# Mutating a minibinder against a DUF4442 domain-containing protein

Target, a DUF4442 domain-containing protein: MSTPLLSLYHRLQRWPAGTWLFSRAVCFKAPYFASIAPRITRLEHGRCEGTLADRRRVRNHIGTVHAIAMCNLAELTAGLMVDASLPKGMRWIPKGMQVQYLAKARGTLQAVALPAQPIVAAAEGYALPVTVSVRDRAGTEVFSAVIDMWMSPAK

Starting binder: SRLERLLEKAREAARKVPGGNEEYDATIERFVNVLRRVIEAEPDPEKQEELVEAFVELMEYLQ

All structures and outcomes described here were computed, and none was measured.

## Trial 1: L51F+F55L

The starting binder was the first template, the design to be mutated and compared against. In its third helix, Leu51 touched target Trp15, while Phe55 had no consistent target contact. L51F+F55L was predicted to stabilize the complex and became the template. Phe51 reached target Leu12, Trp15 and Leu21, and Leu55 met Leu12 and Leu21. Together they probably covered this hydrophobic patch more fully, although their separate contributions were unresolved.

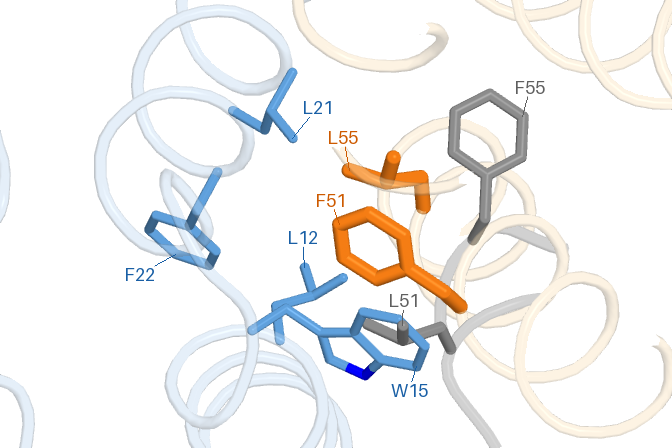
L51F+F55L beside target Leu12, Trp15, Leu21 and Phe22, with old side chains gray, new ones orange and target residues blue. Here and below, any dashes link polar atoms that lie close in one sampled model; only those that persist from model to model count as bonds in the text.

## Trial 2: F31M

Phe31, in the binder's second helix, lay against target Leu21, Arg24 and Phe28. F31M was expected to reduce affinity and was discarded. Methionine retained Leu21 and Phe28 but lost Arg24, suggesting that a flat ring spanned this surface better than a flexible chain.

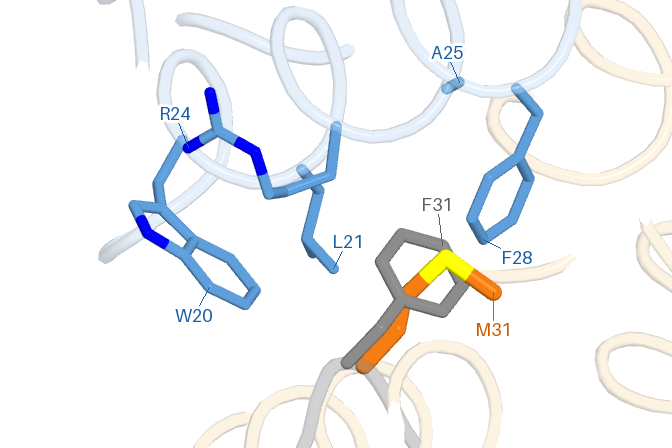
F31M with target Trp20, Leu21, Arg24, Ala25 and Phe28.

## Trial 3: T27D+L62F

Binder Thr27 touched target Phe28, and Leu62, near the binder's C terminus, touched target Val26 and Lys29. With T27D+L62F, predicted affinity rose, and both mutations were carried forward. Asp27 only grazed Phe28, but Phe62 added target Leu5 and Leu80, and binder Tyr61 gained a hydrogen bond to target Asp83. Broader contact at this end of the third helix may explain the gain, though neither mutation was tested alone.

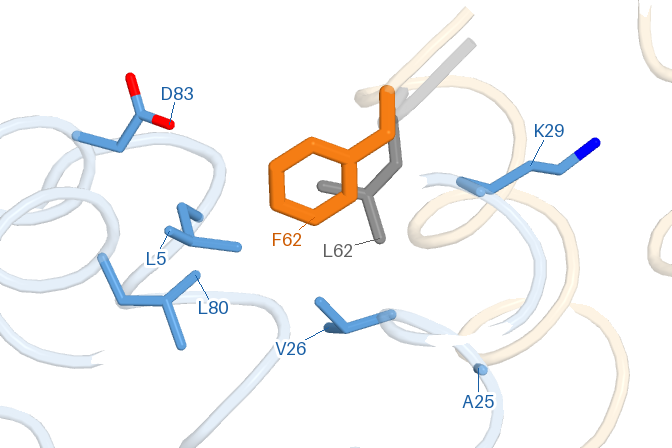
L62F with target Leu5, Ala25, Val26, Lys29, Leu80 and Asp83.

## Trial 4: V38L+F62L

Val38, in the binder's second helix, rested on target Trp15 and Pro16, while Phe62 contacted target Leu5, Val26, Lys29 and Leu80. V38L+F62L was predicted to destabilize the complex severely and was dropped. Leu38 lost Trp15, and Leu62 lost Leu5 and Leu80. Hydrophobic contact thus receded at both ends of the interface, and either loss could have contributed.

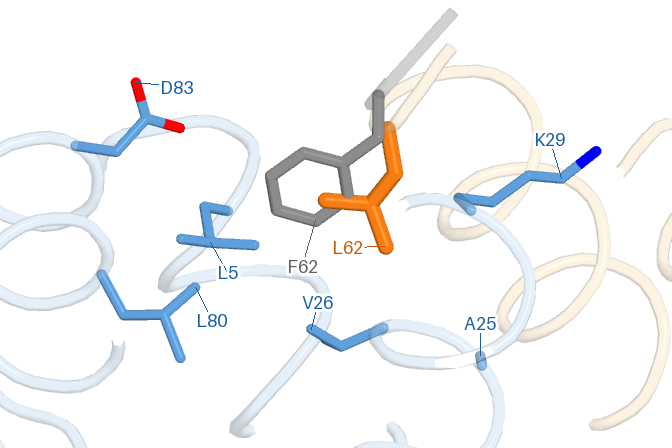
F62L with target Leu5, Ala25, Val26, Lys29, Leu80 and Asp83.

## Trial 5: F31Y+Y61L

Binder Phe31 now touched target Leu21, Arg24, Ala25 and Phe28. Binder Tyr61 lay against target Pro4 and Leu5 and hydrogen-bonded to Asp83. Lower affinity was expected for F31Y+Y61L, so the template stood. Tyr31 lost Arg24 and Ala25, while Leu61, lacking a hydroxyl group, could not keep the bond to Asp83. The cost could not be assigned to either mutation alone.

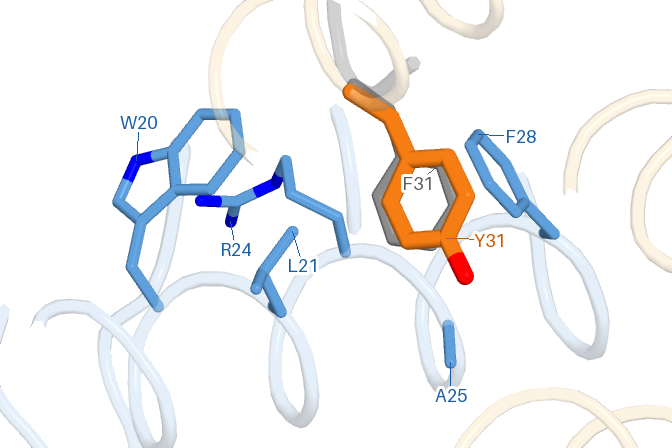
F31Y with target Trp20, Leu21, Arg24, Ala25 and Phe28.

## Trial 6: F31R+F62W

F31R+F62W replaced the binder rings that covered target Leu21, Arg24, Ala25 and Phe28 (Phe31) and target Leu5, Val26, Lys29 and Leu80 (Phe62). The pair was predicted to destabilize the complex greatly and was set aside. Arg31 kept Phe28 and hydrogen-bonded to the backbone of target Cys27, but left Leu21, Arg24 and Ala25. Trp62 lost Leu80 and gained a backbone hydrogen bond with Lys29. The new polar contacts apparently could not repay the lost packing.

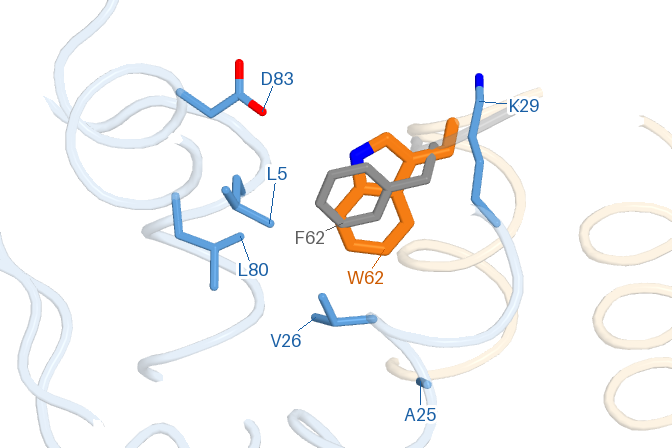
F62W with target Leu5, Ala25, Val26, Lys29, Leu80 and Asp83.

## Trial 7: A13F+F31L

Ala13, in the binder's first helix, made a backbone hydrogen bond with target Lys29, and Phe31 spanned target Leu21, Arg24, Ala25 and Phe28. Expected affinity fell sharply with A13F+F31L, which was not kept. Phe13 leaned against Lys29 without the hydrogen bond, and Leu31 touched only target Trp20 and Phe28. Losing the ring at position 31 probably hurt, as it had with methionine, but the added bulk at position 13 may also have mattered.

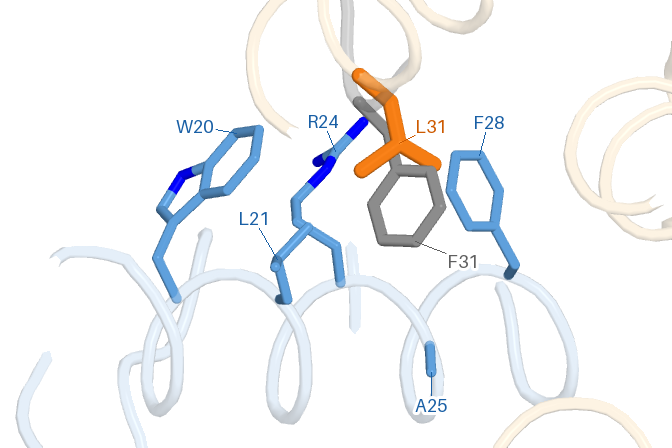
F31L with target Trp20, Leu21, Arg24, Ala25 and Phe28.

## Trial 8: P18T

Pro18, in the binder's first helix, made no lasting contact with the target. P18T was expected to enhance affinity, and this variant became the template. Thr18 met target Phe28, and binder Val17 gained Phe28 and Lys29, although binder Ala13 and Lys16 lost their backbone hydrogen bonds with Lys29. Proline restricts the backbone and lacks an amide hydrogen, so replacing it may have let the helix settle around Phe28.

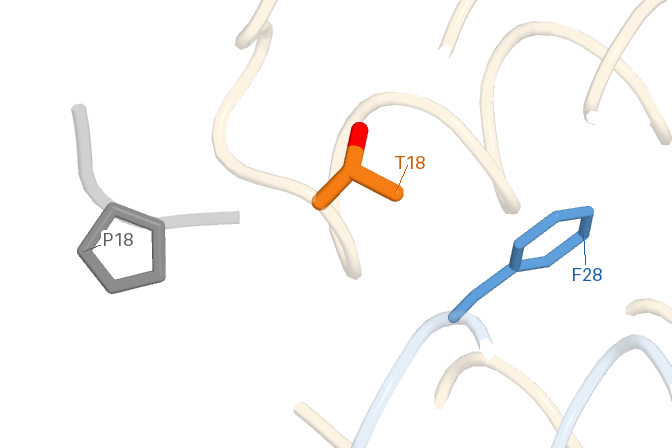
P18T beside target Phe28, with the old binder superimposed on the new pose.

## Trial 9: V17E+F51W

Binder Val17 touched target Phe28 and Lys29, and Phe51 sat among target Leu12, Trp15 and Leu21. A large destabilization of the complex was predicted for V17E+F51W, leaving the template unchanged. Glu17 kept the same neighbors but placed a charge beside Phe28. Trp51 contacted Trp15 and Pro16 and left both leucines, while binder Glu42 and Lys47 lost Trp15. The charge, the oversized ring or both may have been responsible.

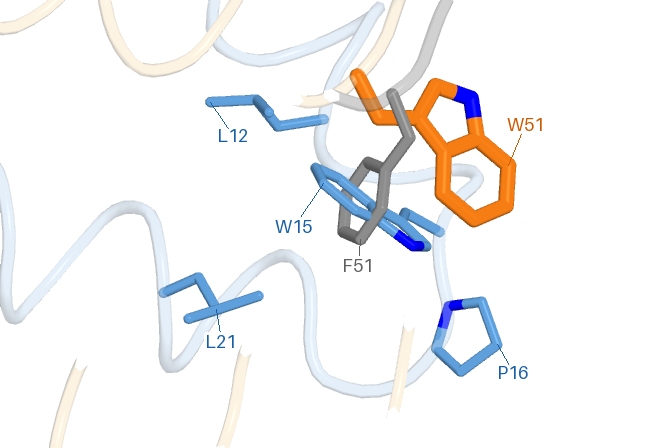
F51W with target Leu12, Trp15, Pro16 and Leu21.

## Trial 10: Y24H+Q48T

Tyr24, in the binder's second helix, rested on target Pro31, while Gln48, in the third, only brushed target Trp15. Y24H+Q48T left predicted affinity essentially unchanged and was not adopted. His24 still met Pro31, and Thr48 remained marginal, suggesting some latitude at these peripheral positions.

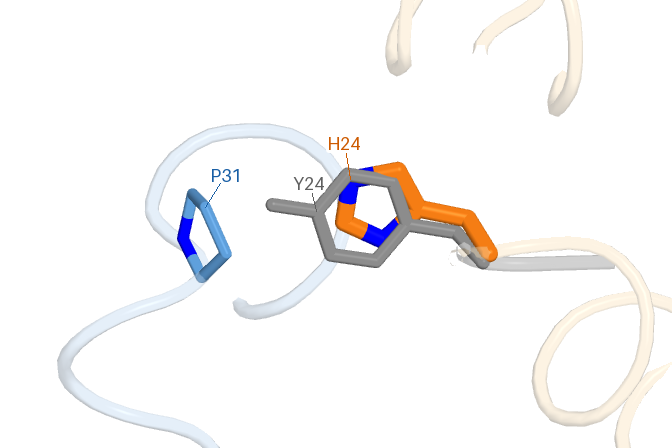
Y24H beside target Pro31.

## Trial 11: E57M+L58F

In the binder's third helix, Glu57 formed a salt bridge with target Arg11, and Leu58 fitted against target Leu8, Phe22 and Ala25. E57M+L58F was expected to reduce affinity greatly and was rejected. Uncharged Met57 lost the salt bridge. Phe58 added target Leu5, Val26 and Lys29, but binder Ala54, Tyr61 and Phe62 each lost contact with a target neighbor. Crowding by the ring may have compounded the loss of the charge pair.

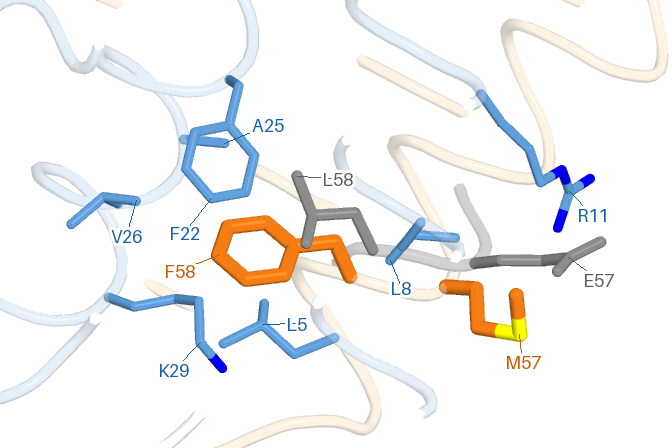
E57M+L58F with target Leu5, Leu8, Arg11, Phe22, Ala25, Val26 and Lys29.

## Trial 12: E50D+F62L

Binder Glu50 had no regular target partner. Phe62 touched target Leu5, Ala25, Val26 and Lys29, also making a backbone hydrogen bond with Lys29. E50D+F62L was predicted to have little effect on the stability of the complex, and the template was retained. Asp50 only skimmed target Arg11. Leu62 kept Ala25, Lys29 and the hydrogen bond, and binder Gln63 gained its own backbone bond with Lys29. A ring at position 62 therefore seemed dispensable here, casting suspicion on V38L in trial 4, although that template differed.

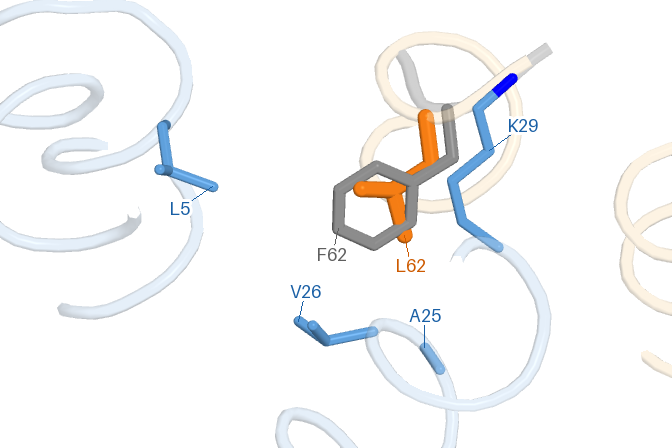
F62L with target Leu5, Ala25, Val26 and Lys29.

## Trial 13: L58Y

L58Y changed only the binder leucine that contacted target Leu8, Phe22 and Ala25. It was predicted to destabilize the complex strongly and was discarded. Tyr58 lost Phe22 and reached target Pro4, Leu5, Val26 and Lys29. The whole binder shifted, separating its Thr18 from target Phe28 and its Tyr24 from target Pro31. Together with trial 11, this suggested that an aromatic ring was too bulky here, however many neighbors it touched.

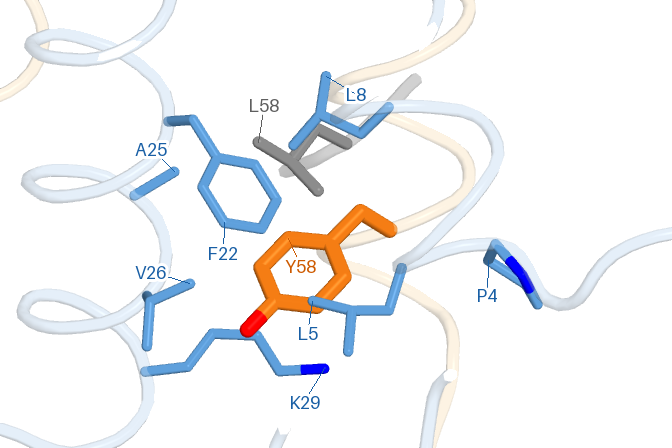
L58Y with target Pro4, Leu5, Leu8, Phe22, Ala25, Val26 and Lys29.

## Trial 14: V34I

Val34, in the binder's second helix, lay against target Trp20 and Leu21. No appreciable change in affinity was expected from V34I, and valine stayed. Isoleucine, also hydrophobic and beta-branched, touched the same residues, so its extra carbon apparently added little.

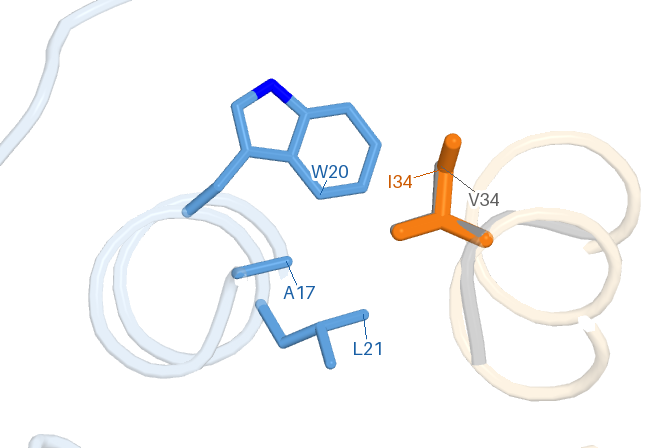
V34I with target Ala17, Trp20 and Leu21.

## Trial 15: L55I

Binder Leu55 contacted target Leu12 and Leu21. The predicted stability of the complex was about the same with L55I, which was not carried forward. Ile55 preserved these contacts, suggesting that size and hydrophobicity mattered more here than the position of the branch.

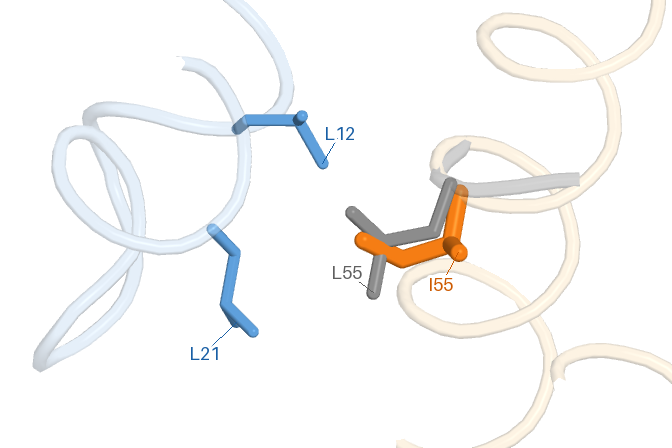
L55I with target Leu12 and Leu21.

## Trial 16: A54Q

Ala54, in the binder's third helix, touched target Arg11 and Leu12. A54Q was expected neither to enhance nor to reduce affinity noticeably, so alanine remained. Gln54 kept Leu12 and hydrogen-bonded to target Trp15, but lost Arg11. The exchange may have been roughly even, since a surface hydrogen bond largely replaces bonds to water.

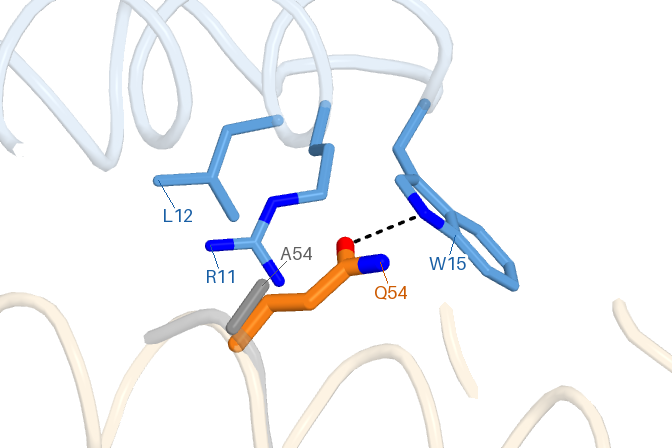
A54Q with target Arg11, Leu12 and Trp15.

## Trial 17: V17G+L35W

Binder Val17 lay against target Phe28 and Lys29, while Leu35, in the second helix, made only glancing contact with target Leu21. Predicted affinity dropped steeply with V17G+L35W, and the pair was dropped. Gly17 lost Phe28 and scarcely reached Lys29. Trp35 engaged Leu21, but binder Phe31 and Val34 lost it. Tryptophan may have displaced useful packing, while glycine removed a hydrophobic side chain and may have loosened the first helix.

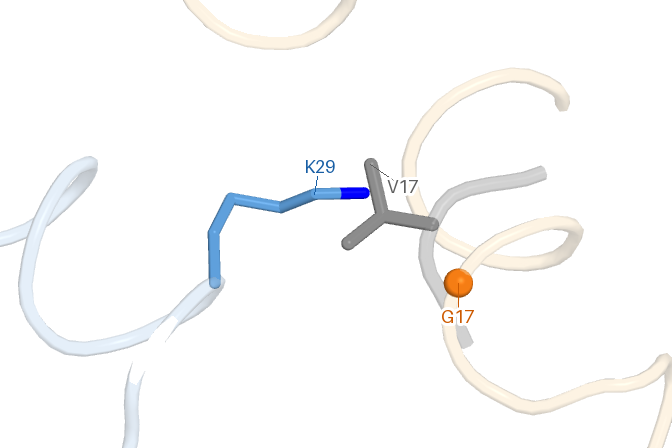
V17G beside target Lys29, with the old binder superimposed on the new pose.

## Trial 18: F31Y+F51L

Binder Phe31 touched target Leu21, Arg24 and Phe28, and Phe51 touched target Leu12, Trp15 and Leu21. F31Y+F51L was predicted to leave the complex about as stable as before, and the template stood. Tyr31 preserved its predecessor's contacts and added a hydrogen bond to the Leu21 backbone, whereas Leu51 retained only Trp15. Either both mutations were tolerated, or a gain at position 31 offset a loss at position 51.

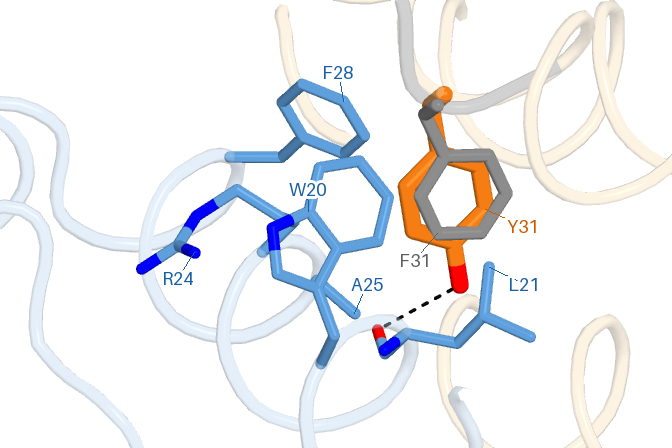
F31Y with target Trp20, Leu21, Arg24, Ala25 and Phe28.

## What the predictions favor

The best design came from trial 8 and carried P18T+T27D+L51F+F55L+L62F. Its interface was modelled with confidence, and its predicted affinity was far above that of the starting binder.

Final binder: SRLERLLEKAREAARKVTGGNEEYDADIERFVNVLRRVIEAEPDPEKQEEFVEALVELMEYFQ

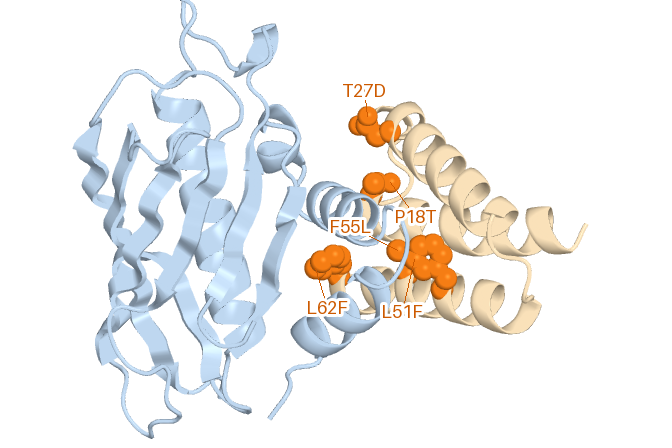
The final complex, with the target pale blue, the binder pale orange and side chains that differ from the start shown as orange spheres.

The predictions favored broad hydrophobic coverage of the target, with side chains matched to the available space. Around target Phe28, this meant binder Ala14, Val17, Thr18, Ile28 and Met59, with threonine preferred over proline at position 18. Binder position 31 favored an aromatic ring spanning target Leu21, Arg24 and Phe28: phenylalanine, or in one combination tyrosine.

The target patch of Leu12, Trp15 and Leu21 suited binder Phe51 with leucine or isoleucine at position 55. Nearby, valine or isoleucine at binder position 34 covered target Trp20 and Leu21, and Val38 covered Trp15 and Pro16. Binder position 58 favored leucine against target Leu8, Phe22 and Ala25, flanked by the salt bridge from binder Glu57 to target Arg11. Binder Tyr61 covered target Pro4, Leu5 and Leu8, while position 62 accepted phenylalanine or, in one combination, leucine against Ala25 and Lys29.

The clearest changes to avoid were an aromatic ring at binder position 58 and the loss of one at position 31. Glutamate or glycine at 17, tryptophan at 35, 51 or 62, phenylalanine at 13, leucine at 38 or 61, and methionine at 57 appeared only in unfavorable pairs and remained suspect. Extra contacts or hydrogen bonds were not enough to raise predicted affinity when they came at the expense of existing packing.